Student: The target is a DUF3135 domain-containing protein from Pseudomonadota: MAIHNLERLRQTLQELPRRQIALDAFCQTWRQQETLLNQLPPRYRQVMEDLLRRLETGSQFSEESCSYSQHELLDNLAVWLDKAHDAMQGHVG

The starting binder is an antibody Fv, numbered sequentially along each chain: VH: EVQLVQSGAEVKKPGESLKISCKGSGYTSTSFTIGWVRQMPGKGLEWMGLILSAGFGTEYSPSFQGQVTISADKSITTAYLQWSSLKASDTAMYYCAKPGFGGGLVLSSWGQGTLVTVSS VL: DIVMTQTPLSSPVTLGQPASISCRSSQSLVYSNGINRLSWLQQRPGQPPRLLIYEASNRFSGVPDRFSGSGAGTDFTLKISRVEAEDVGVYYCMQSYLLHLTFGGGTKVEIK

In silico complex, binder last:
Amino acid sequence: MAIHNLERLRQTLQELPRRQIALDAFCQTWRQQETLLNQLPPRYRQVMEDLLRRLETGSQFSEESCSYSQHELLDNLAVWLDKAHDAMQGHVG
Amino acid sequence: EVQLVQSGAEVKKPGESLKISCKGSGYTSTSFTIGWVRQMPGKGLEWMGLILSAGFGTEYSPSFQGQVTISADKSITTAYLQWSSLKASDTAMYYCAKPGFGGGLVLSSWGQGTLVTVSS
Amino acid sequence: DIVMTQTPLSSPVTLGQPASISCRSSQSLVYSNGINRLSWLQQRPGQPPRLLIYEASNRFSGVPDRFSGSGAGTDFTLKISRVEAEDVGVYYCMQSYLLHLTFGGGTKVEIK
Repeated sequence: MAIHNLERLRQTLQELPRRQIALDAFCQTWRQQETLLNQLPPRYRQVMEDLLRRLETGSQFSEESCSYSQHELLDNLAVWLDKAHDAMQGHVG
Repeated sequence: EVQLVQSGAEVKKPGESLKISCKGSGYTSTSFTIGWVRQMPGKGLEWMGLILSAGFGTEYSPSFQGQVTISADKSITTAYLQWSSLKASDTAMYYCAKPGFGGGLVLSSWGQGTLVTVSS
Repeated sequence: DIVMTQTPLSSPVTLGQPASISCRSSQSLVYSNGINRLSWLQQRPGQPPRLLIYEASNRFSGVPDRFSGSGAGTDFTLKISRVEAEDVGVYYCMQSYLLHLTFGGGTKVEIK
């Protein structure tokens, strides 16, 4: 269950820049991962929410600012997923 | 385009402290992730750790835990690598690197390197 | 720690001829999504490393198509179809299956 959730979230990181998912749907998908988030320390939810809020704030600006800010925030979400993956496997993290 | 610019080469004596920097550019505001890699003279690459400035703090490679401090100043998009007391064995080239778009720790951007020489 | 073993240590190659570099990991690098968490880096003399291949077989932007990556699980290969003078340097494999990244020992490609 939780591993499938990580796979879906990782897929959304490819879909958003390709305009295959809208930002609202992207953020909703991440926030709805309650099974995953409940298995992780609370800090994971806090960091995820901060990154998602920054993505949402960035989308209120022009097209050019969305491009640069979005890429960096998506890279941070990818690292969040890597860290969550390690935590789910019992590795340090 | 994202660029990483490191501080200049350093020549130090054993026991001295040192803080080197890695400044990112190419965007106006976000959290960022920066990793550090050591390359001893004539040797390969070694992962030292990374800072996840988005709220997770620093993750150290076990070999470097307690040996260095990795930190960041988000207001100027700068990461730091710091020693409280240098050893001759710290002589090496130090690179910063960051993940690129497309996921995880795919290290798509690298700084130019900072040569640190520690000799008595 | 995931141990990355590269062979050969040195690969002298005649200009225009192919080169092949092997990387073996001490455990599978296949992530839960089926993707191999293996990258190849090039370090030219006096330069920082640069990314060539990610996810075992994807060429990074700006990398010539003479570079190709293959393999899965624990065995990976980087191939240069026709070595050019600018390809001289040391090549490293790198695993990102764990946040504790590890690198292969490097393979020096040189023109003989």

Where do they meet?

Tutor: On a helical surface. VH covers a hydrophobic patch around target Val47, Val79 and Trp80, while VL faces polar target residues, including Arg10, Asp82, His85 and Asp86. All structures and effects on binding here are computed, not measured. The best design so far serves as each variant's parent.

Student: What about VH Gly100 to Tyr, VL Arg37 to Asn and VL Leu98 to His? The glycine grazes target Asp75, the arginine pairs with target Asp82, and the leucine rests against target His91.

Tutor: This variant ranks worse than the start. It has no reliable modelled placement, so losing the salt bridge is only one possible cause.

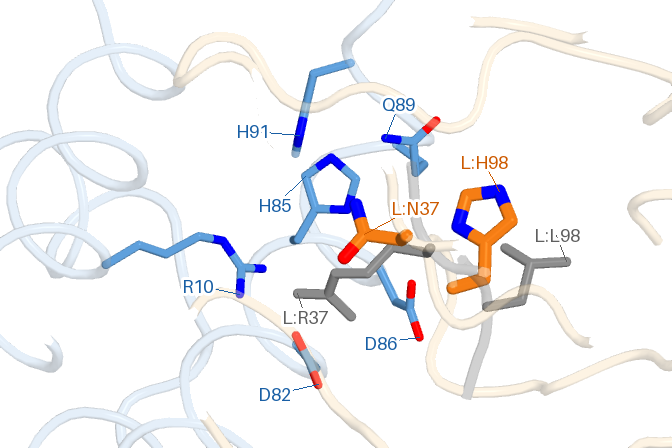
VL Arg37 to Asn and Leu98 to His near target Asp82 and His91, with old side chains gray, new ones orange and target residues blue. Dashes in these pictures mark polar contacts in a single prediction; the text goes by what most predictions agree on, which may be fewer bonds.

Student: And VH Gly26 to Glu, at the fringe near target Tyr68?

Tutor: The ranking hardly moves, and the start remains the parent. Glutamate also just brushes that tyrosine, suggesting a peripheral position.

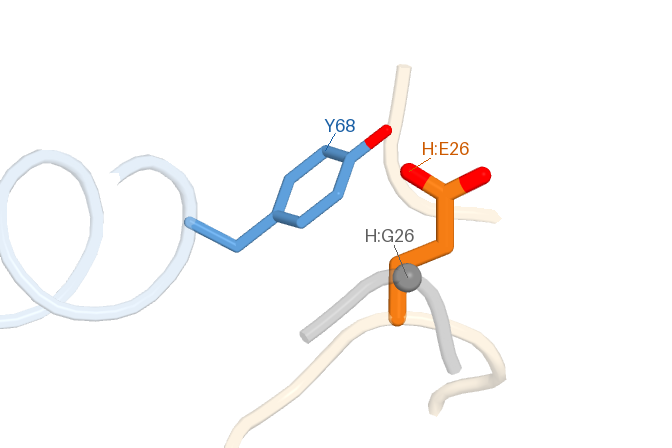
VH Gly26 to Glu beside target Tyr68.

Student: Suppose VH takes Phe56 to Tyr, Phe101 to Ser and Gly104 to Tyr. VH Phe56 nestles among target Arg43, Tyr44, Val47, Trp80 and Lys83. VH Phe101 meets target Pro17 and His71, and the glycine skims target Val79.

Tutor: The calculation strongly disfavors this and finds no convincing arrangement. Burying a hydroxyl, removing a ring or crowding the loop could each contribute.

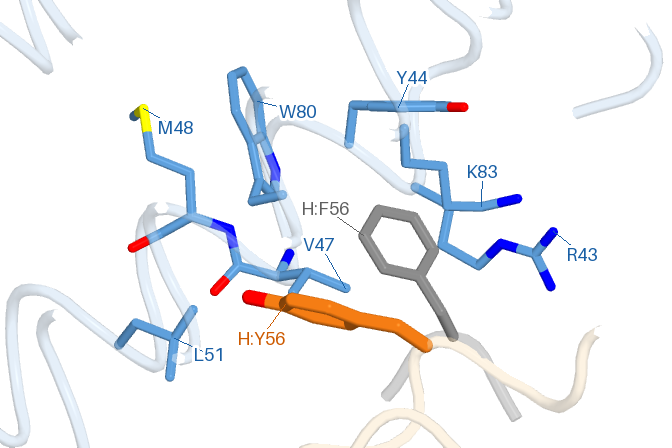
VH Phe56 to Tyr, overlaid on the parent's pose, among target Tyr44, Val47 and Trp80.

Student: How does VL Tyr31 to Arg fare? The tyrosine lies against target Arg10 and His85, hydrogen-bonding to the latter and to target Asp82.

Tutor: It ranks better and becomes the parent. Arginine keeps the histidine contacts and forms a salt bridge with target Asp82, which apparently outweighs repulsion from target Arg10.

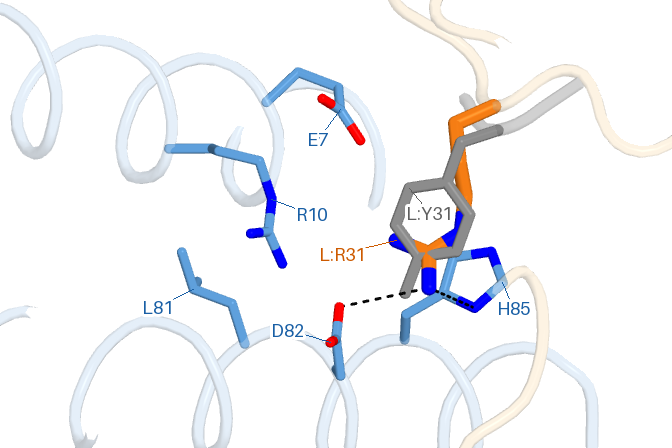
VL Tyr31 to Arg with target Arg10, Asp82 and His85.

Student: What of VH Thr30 to Gln with VH Lys98 to Asn? The threonine hydrogen-bonds to target Arg54, and the lysine pairs with target Glu72 and Asp75.

Tutor: Together they are expected to hurt. Glutamine scarcely reaches target Arg54, and asparagine holds no lasting contact. Either polar loss could matter.

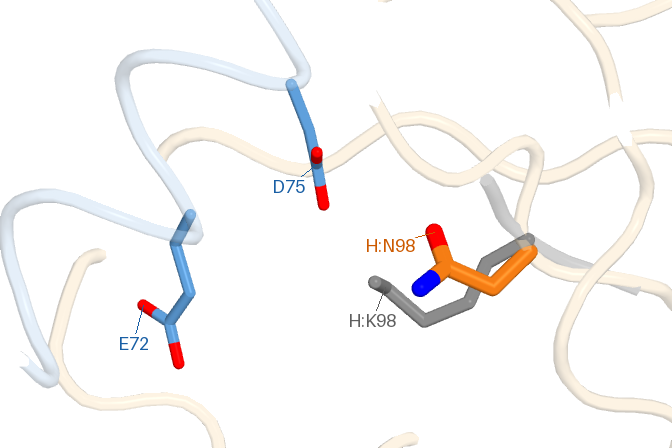
VH Lys98 to Asn near target Glu72 and Asp75.

Student: Consider VH Gly100 to Ile, beside target Asp75, plus VL Arg31 to Gln, at the bridge to target Asp82.

Tutor: That scores far below the parent, with no dependable pose. Glutamine lacks the charge and isoleucine may crowd the loop, but their effects cannot be separated.

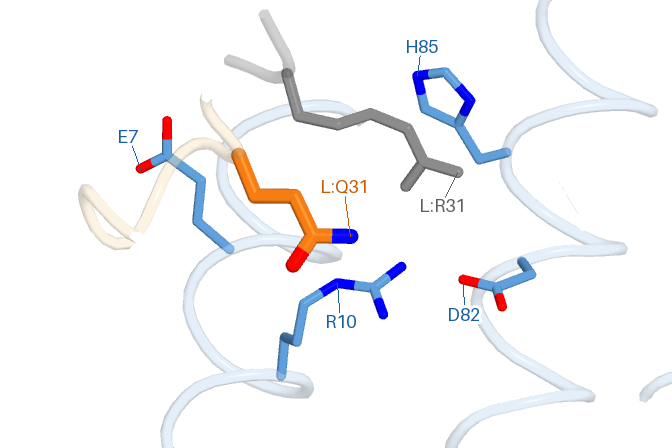
VL Arg31 to Gln with target Arg10, Asp82 and His85.

Student: What about VL Arg31 to Lys, with VH Phe32 to Tyr and VL Tyr97 to Phe? VH Phe32 brushes target Asn76, while VL Tyr97 leans on target His85 and hydrogen-bonds to target Gln89.

Tutor: The variant ranks far worse. Lysine bonds to target His85 but misses target Asp82, VL Phe97 keeps the packing without the hydrogen bond, and VH Tyr32 finds no stable partner. The missing polar links plausibly contribute.

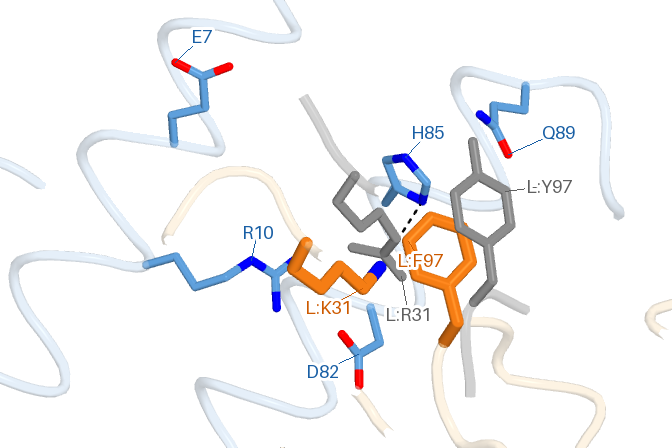
VL Arg31 to Lys and Tyr97 to Phe near target Asp82, His85 and Gln89.

Student: And VL Leu99 to Gln? The leucine touches target Lys83, and its backbone hydrogen-bonds to target Asp86.

Tutor: The calculation disfavors it. Both contacts persist, so they offer little explanation, though a nonpolar side chain may better suit the lysine's hydrocarbon stem.

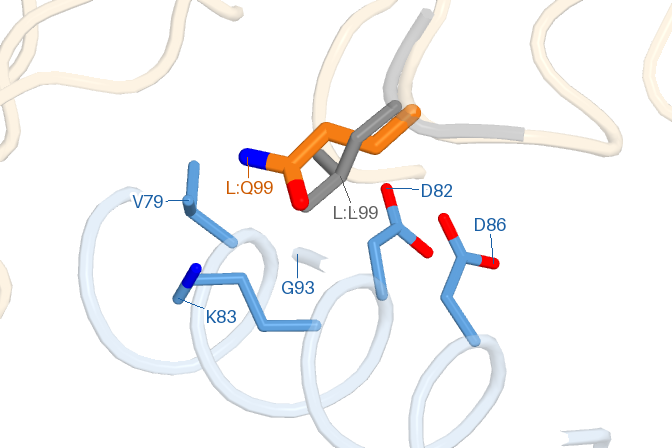
VL Leu99 to Gln beside target Lys83 and Asp86.

Student: What does VL Arg31 to Thr do alone, opposite target Asp82 and His85?

Tutor: It scores far below the parent, and its placement is uncertain. Short, neutral threonine probably cannot reach the arginine's partners.

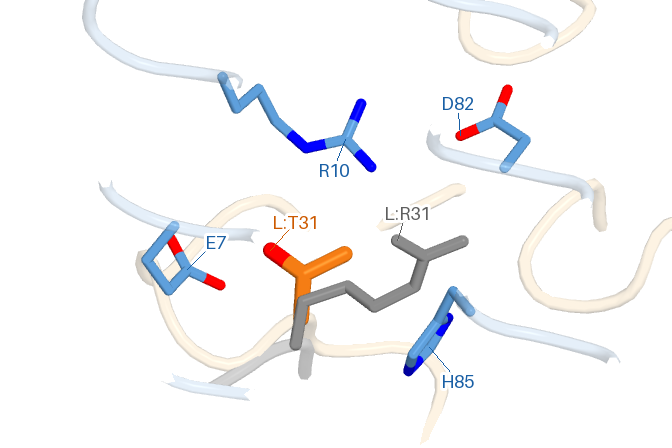
VL Arg31 to Thr with target Arg10, Asp82 and His85.

Student: Take VH Tyr27 to Arg, VH Phe32 to Gln and VL Tyr97 to Ser. On the target, these rings respectively contact Glu72, graze Asn76, and engage His85 and Gln89.

Tutor: This is expected to hurt greatly. No trustworthy pose emerges. Removing three aromatics may cost both packing and loop support, with no single replacement clearly responsible.

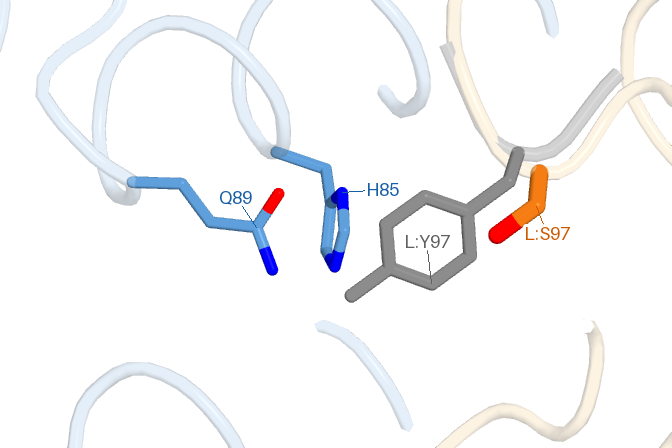
VL Tyr97 to Ser near target His85 and Gln89.

Student: How about VH Phe101 to Gly with VL Leu99 to Val? In this parent, the phenylalanine only skims target His71 and Asp75, while the leucine meets target Lys83 and Asp86.

Tutor: The pair scores above the parent and is carried forward. Valine retains the backbone bond and fits against target Asp82, Lys83 and Asp86, while glycine brushes target Asp75. Broader packing may help, as may shedding an underused ring.

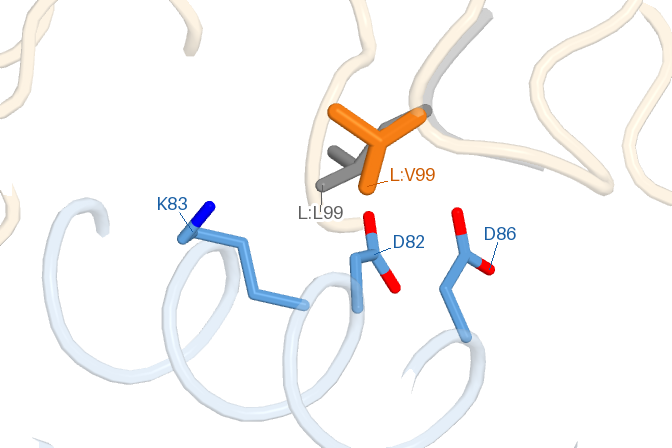
VL Leu99 to Val with target Asp82, Lys83 and Asp86.

Student: What happens with VH Phe56 to Gln, in the patch around target Trp80, and VL Arg37 to Tyr, at its bridge to target Asp82?

Tutor: They rank far worse. Glutamine makes no persistent contact, tyrosine merely grazes target Arg10, and VL Arg31 also loses its bridge. Two anchors seem to go at once.

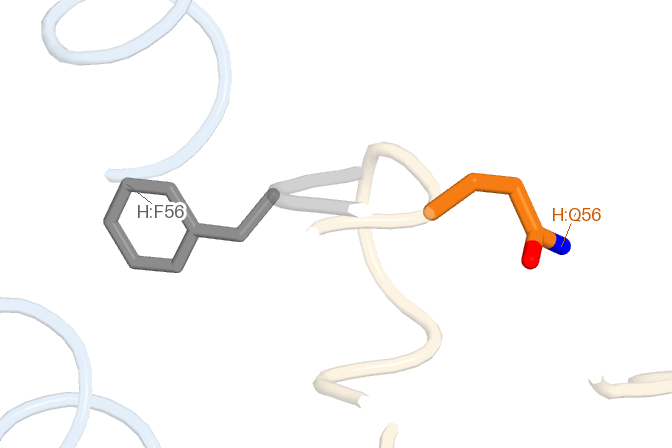
VH Phe56 to Gln, with the parent overlaid on the variant's pose and no target residue within drawing range.

Student: And VL Arg31 to Lys by itself, facing target Asp82 and His85?

Tutor: It scores below the parent. Lysine keeps the histidine contacts but forms no bridge to the aspartate. Charge alone seems insufficient without arginine's reach and geometry.

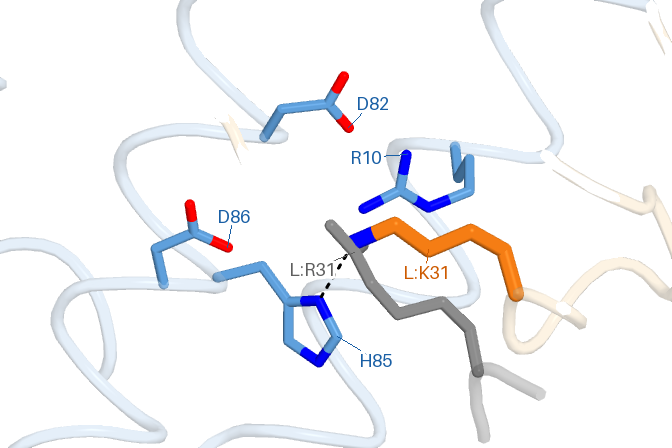
VL Arg31 to Lys near target Arg10, Asp82 and His85.

Student: Consider VH Lys98 to Thr, VH Gly102 to Asp and VL Leu98 to Ile. The lysine pairs with target Glu72, the glycine has no regular partner, and the leucine lightly touches target Asp86, Gln89 and His91.

Tutor: The combination is disfavored. Isoleucine settles against target Asp86 and His91, but threonine loses the bridge and aspartate only brushes target Arg10 and Gln14. Extra negative charge may suit this acidic stretch poorly.

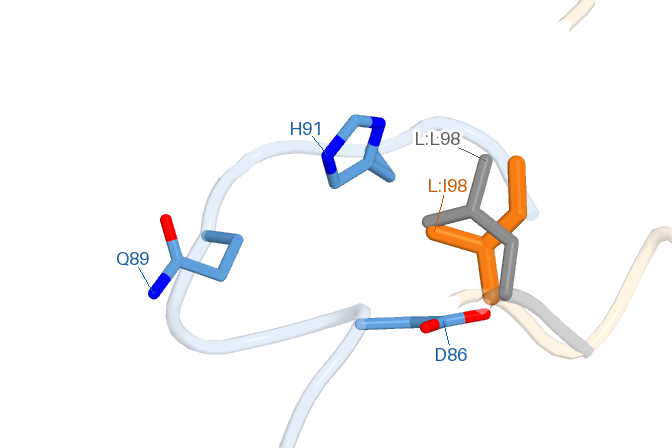
VL Leu98 to Ile beside target Asp86, Gln89 and His91.

Student: What of VH Gly103 to Leu, VH Leu105 to Ile and VL Arg31 to Tyr? The glycine grazes target Arg10. VH Leu105 rests on target Val79 and bonds through its backbone to target Asp82, the partner of VL Arg31.

Tutor: The calculation favors this set, making it the parent. VH Leu103 skims target Asp82, VH Ile105 keeps the backbone bond, and VL Tyr31 lies against target Arg10 and His85. VH Gly101 gains a backbone bond to target Asp75, although the bridges from VL position 31 and VH Lys98 disappear. Since tyrosine ranks below arginine in the earlier direct comparison, the VH replacements may supply the gain by reshaping their loop.

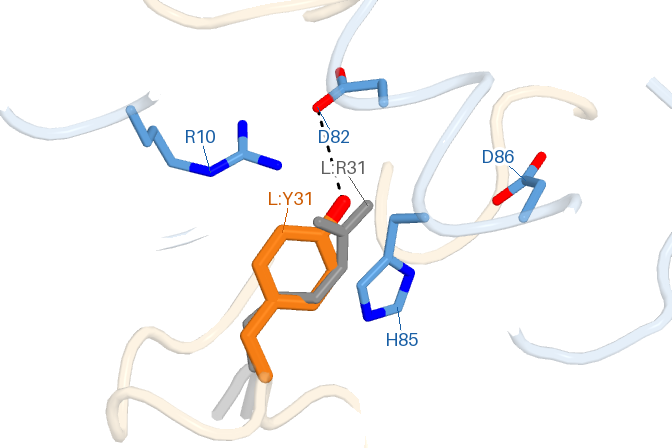
VL Arg31 to Tyr with target Arg10, Asp82 and His85.

Student: And VH Gly55 to Pro, where glycine just reaches target Val47?

Tutor: It scores about level, so the parent stays. Proline presses against target Gln46 and Val47, but VH Ala54 leaves target Leu51, among other shifts. The gains and losses may cancel.

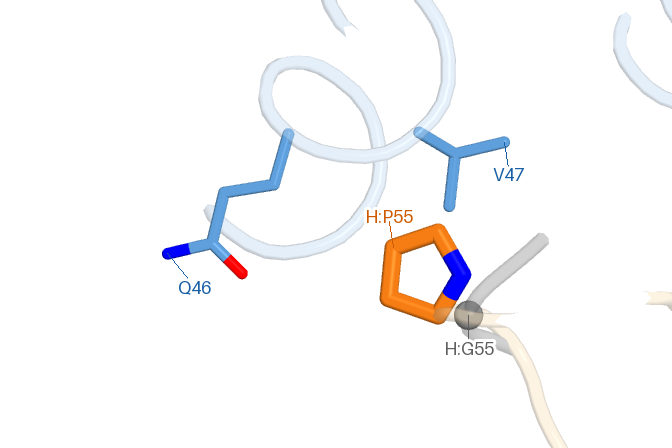
VH Gly55 to Pro beside target Gln46 and Val47.

Student: Suppose VH takes Leu52 to Asn, Gly55 to Ala and Glu59 to Asp. The leucine covers target Val79, the glycine brushes target Val47, and the glutamate pairs with target Lys83.

Tutor: That ranks worse. Aspartate preserves the bridge and alanine makes only glancing contact. Asparagine hydrogen-bonds to target Asn76, while VH Thr33 loses a bond there. Giving up leucine's hydrophobic contact may be the cost, though it is not isolated.

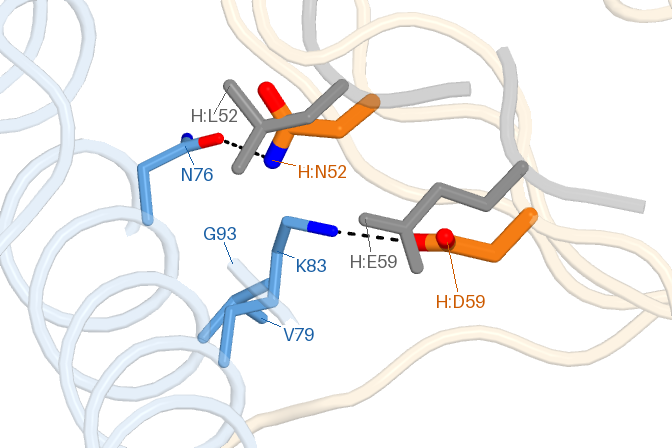
VH Leu52 to Asn and Glu59 to Asp near target Asn76, Val79 and Lys83.

Student: Which design ranks highest overall?

Tutor: The one carrying VH Phe101 to Gly, VH Gly103 to Leu, VH Leu105 to Ile and VL Leu99 to Val, with VL position 31 back at tyrosine. It ranks far better than the start and has a confidently predicted interface: VH: EVQLVQSGAEVKKPGESLKISCKGSGYTSTSFTIGWVRQMPGKGLEWMGLILSAGFGTEYSPSFQGQVTISADKSITTAYLQWSSLKASDTAMYYCAKPGGGLGIVLSSWGQGTLVTVSS VL: DIVMTQTPLSSPVTLGQPASISCRSSQSLVYSNGINRLSWLQQRPGQPPRLLIYEASNRFSGVPDRFSGSGAGTDFTLKISRVEAEDVGVYYCMQSYLVHLTFGGGTKVEIK

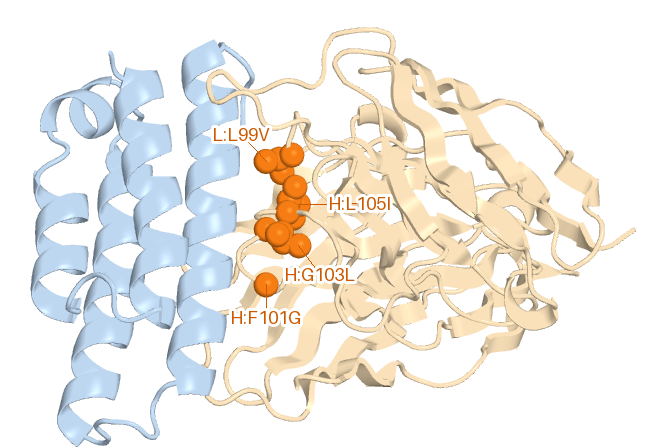
The whole final complex, with the target pale blue, the binder pale orange and side chains that differ from the start as orange spheres.

Student: So what does this target want from a binder?

Tutor: The predictions favor hydrophobic packing flanked by well-placed polar groups. VH Phe56 fills the patch around target Trp80, VH Leu52 covers target Val79, and compact, nonpolar VL Val99 fits beside target Lys83. VL Arg37 pairs with target Asp82, VH Glu59 with target Lys83, and VL Tyr97 hydrogen-bonds to target Gln89. The backbone of the third VH loop engages target Asp75 and Asp82. Most of these preferences rest on combined replacements, so they remain tentative.

The clearest evidence concerns VL position 31, where the calculation favors arginine, or tyrosine alongside the altered VH loop. It disfavors lysine or threonine there, and glutamine at VL position 99. Combinations that enlarge VH Gly100 or replace VH Phe56, VH Lys98, VL Arg37 or VL Tyr97 are also expected to hurt.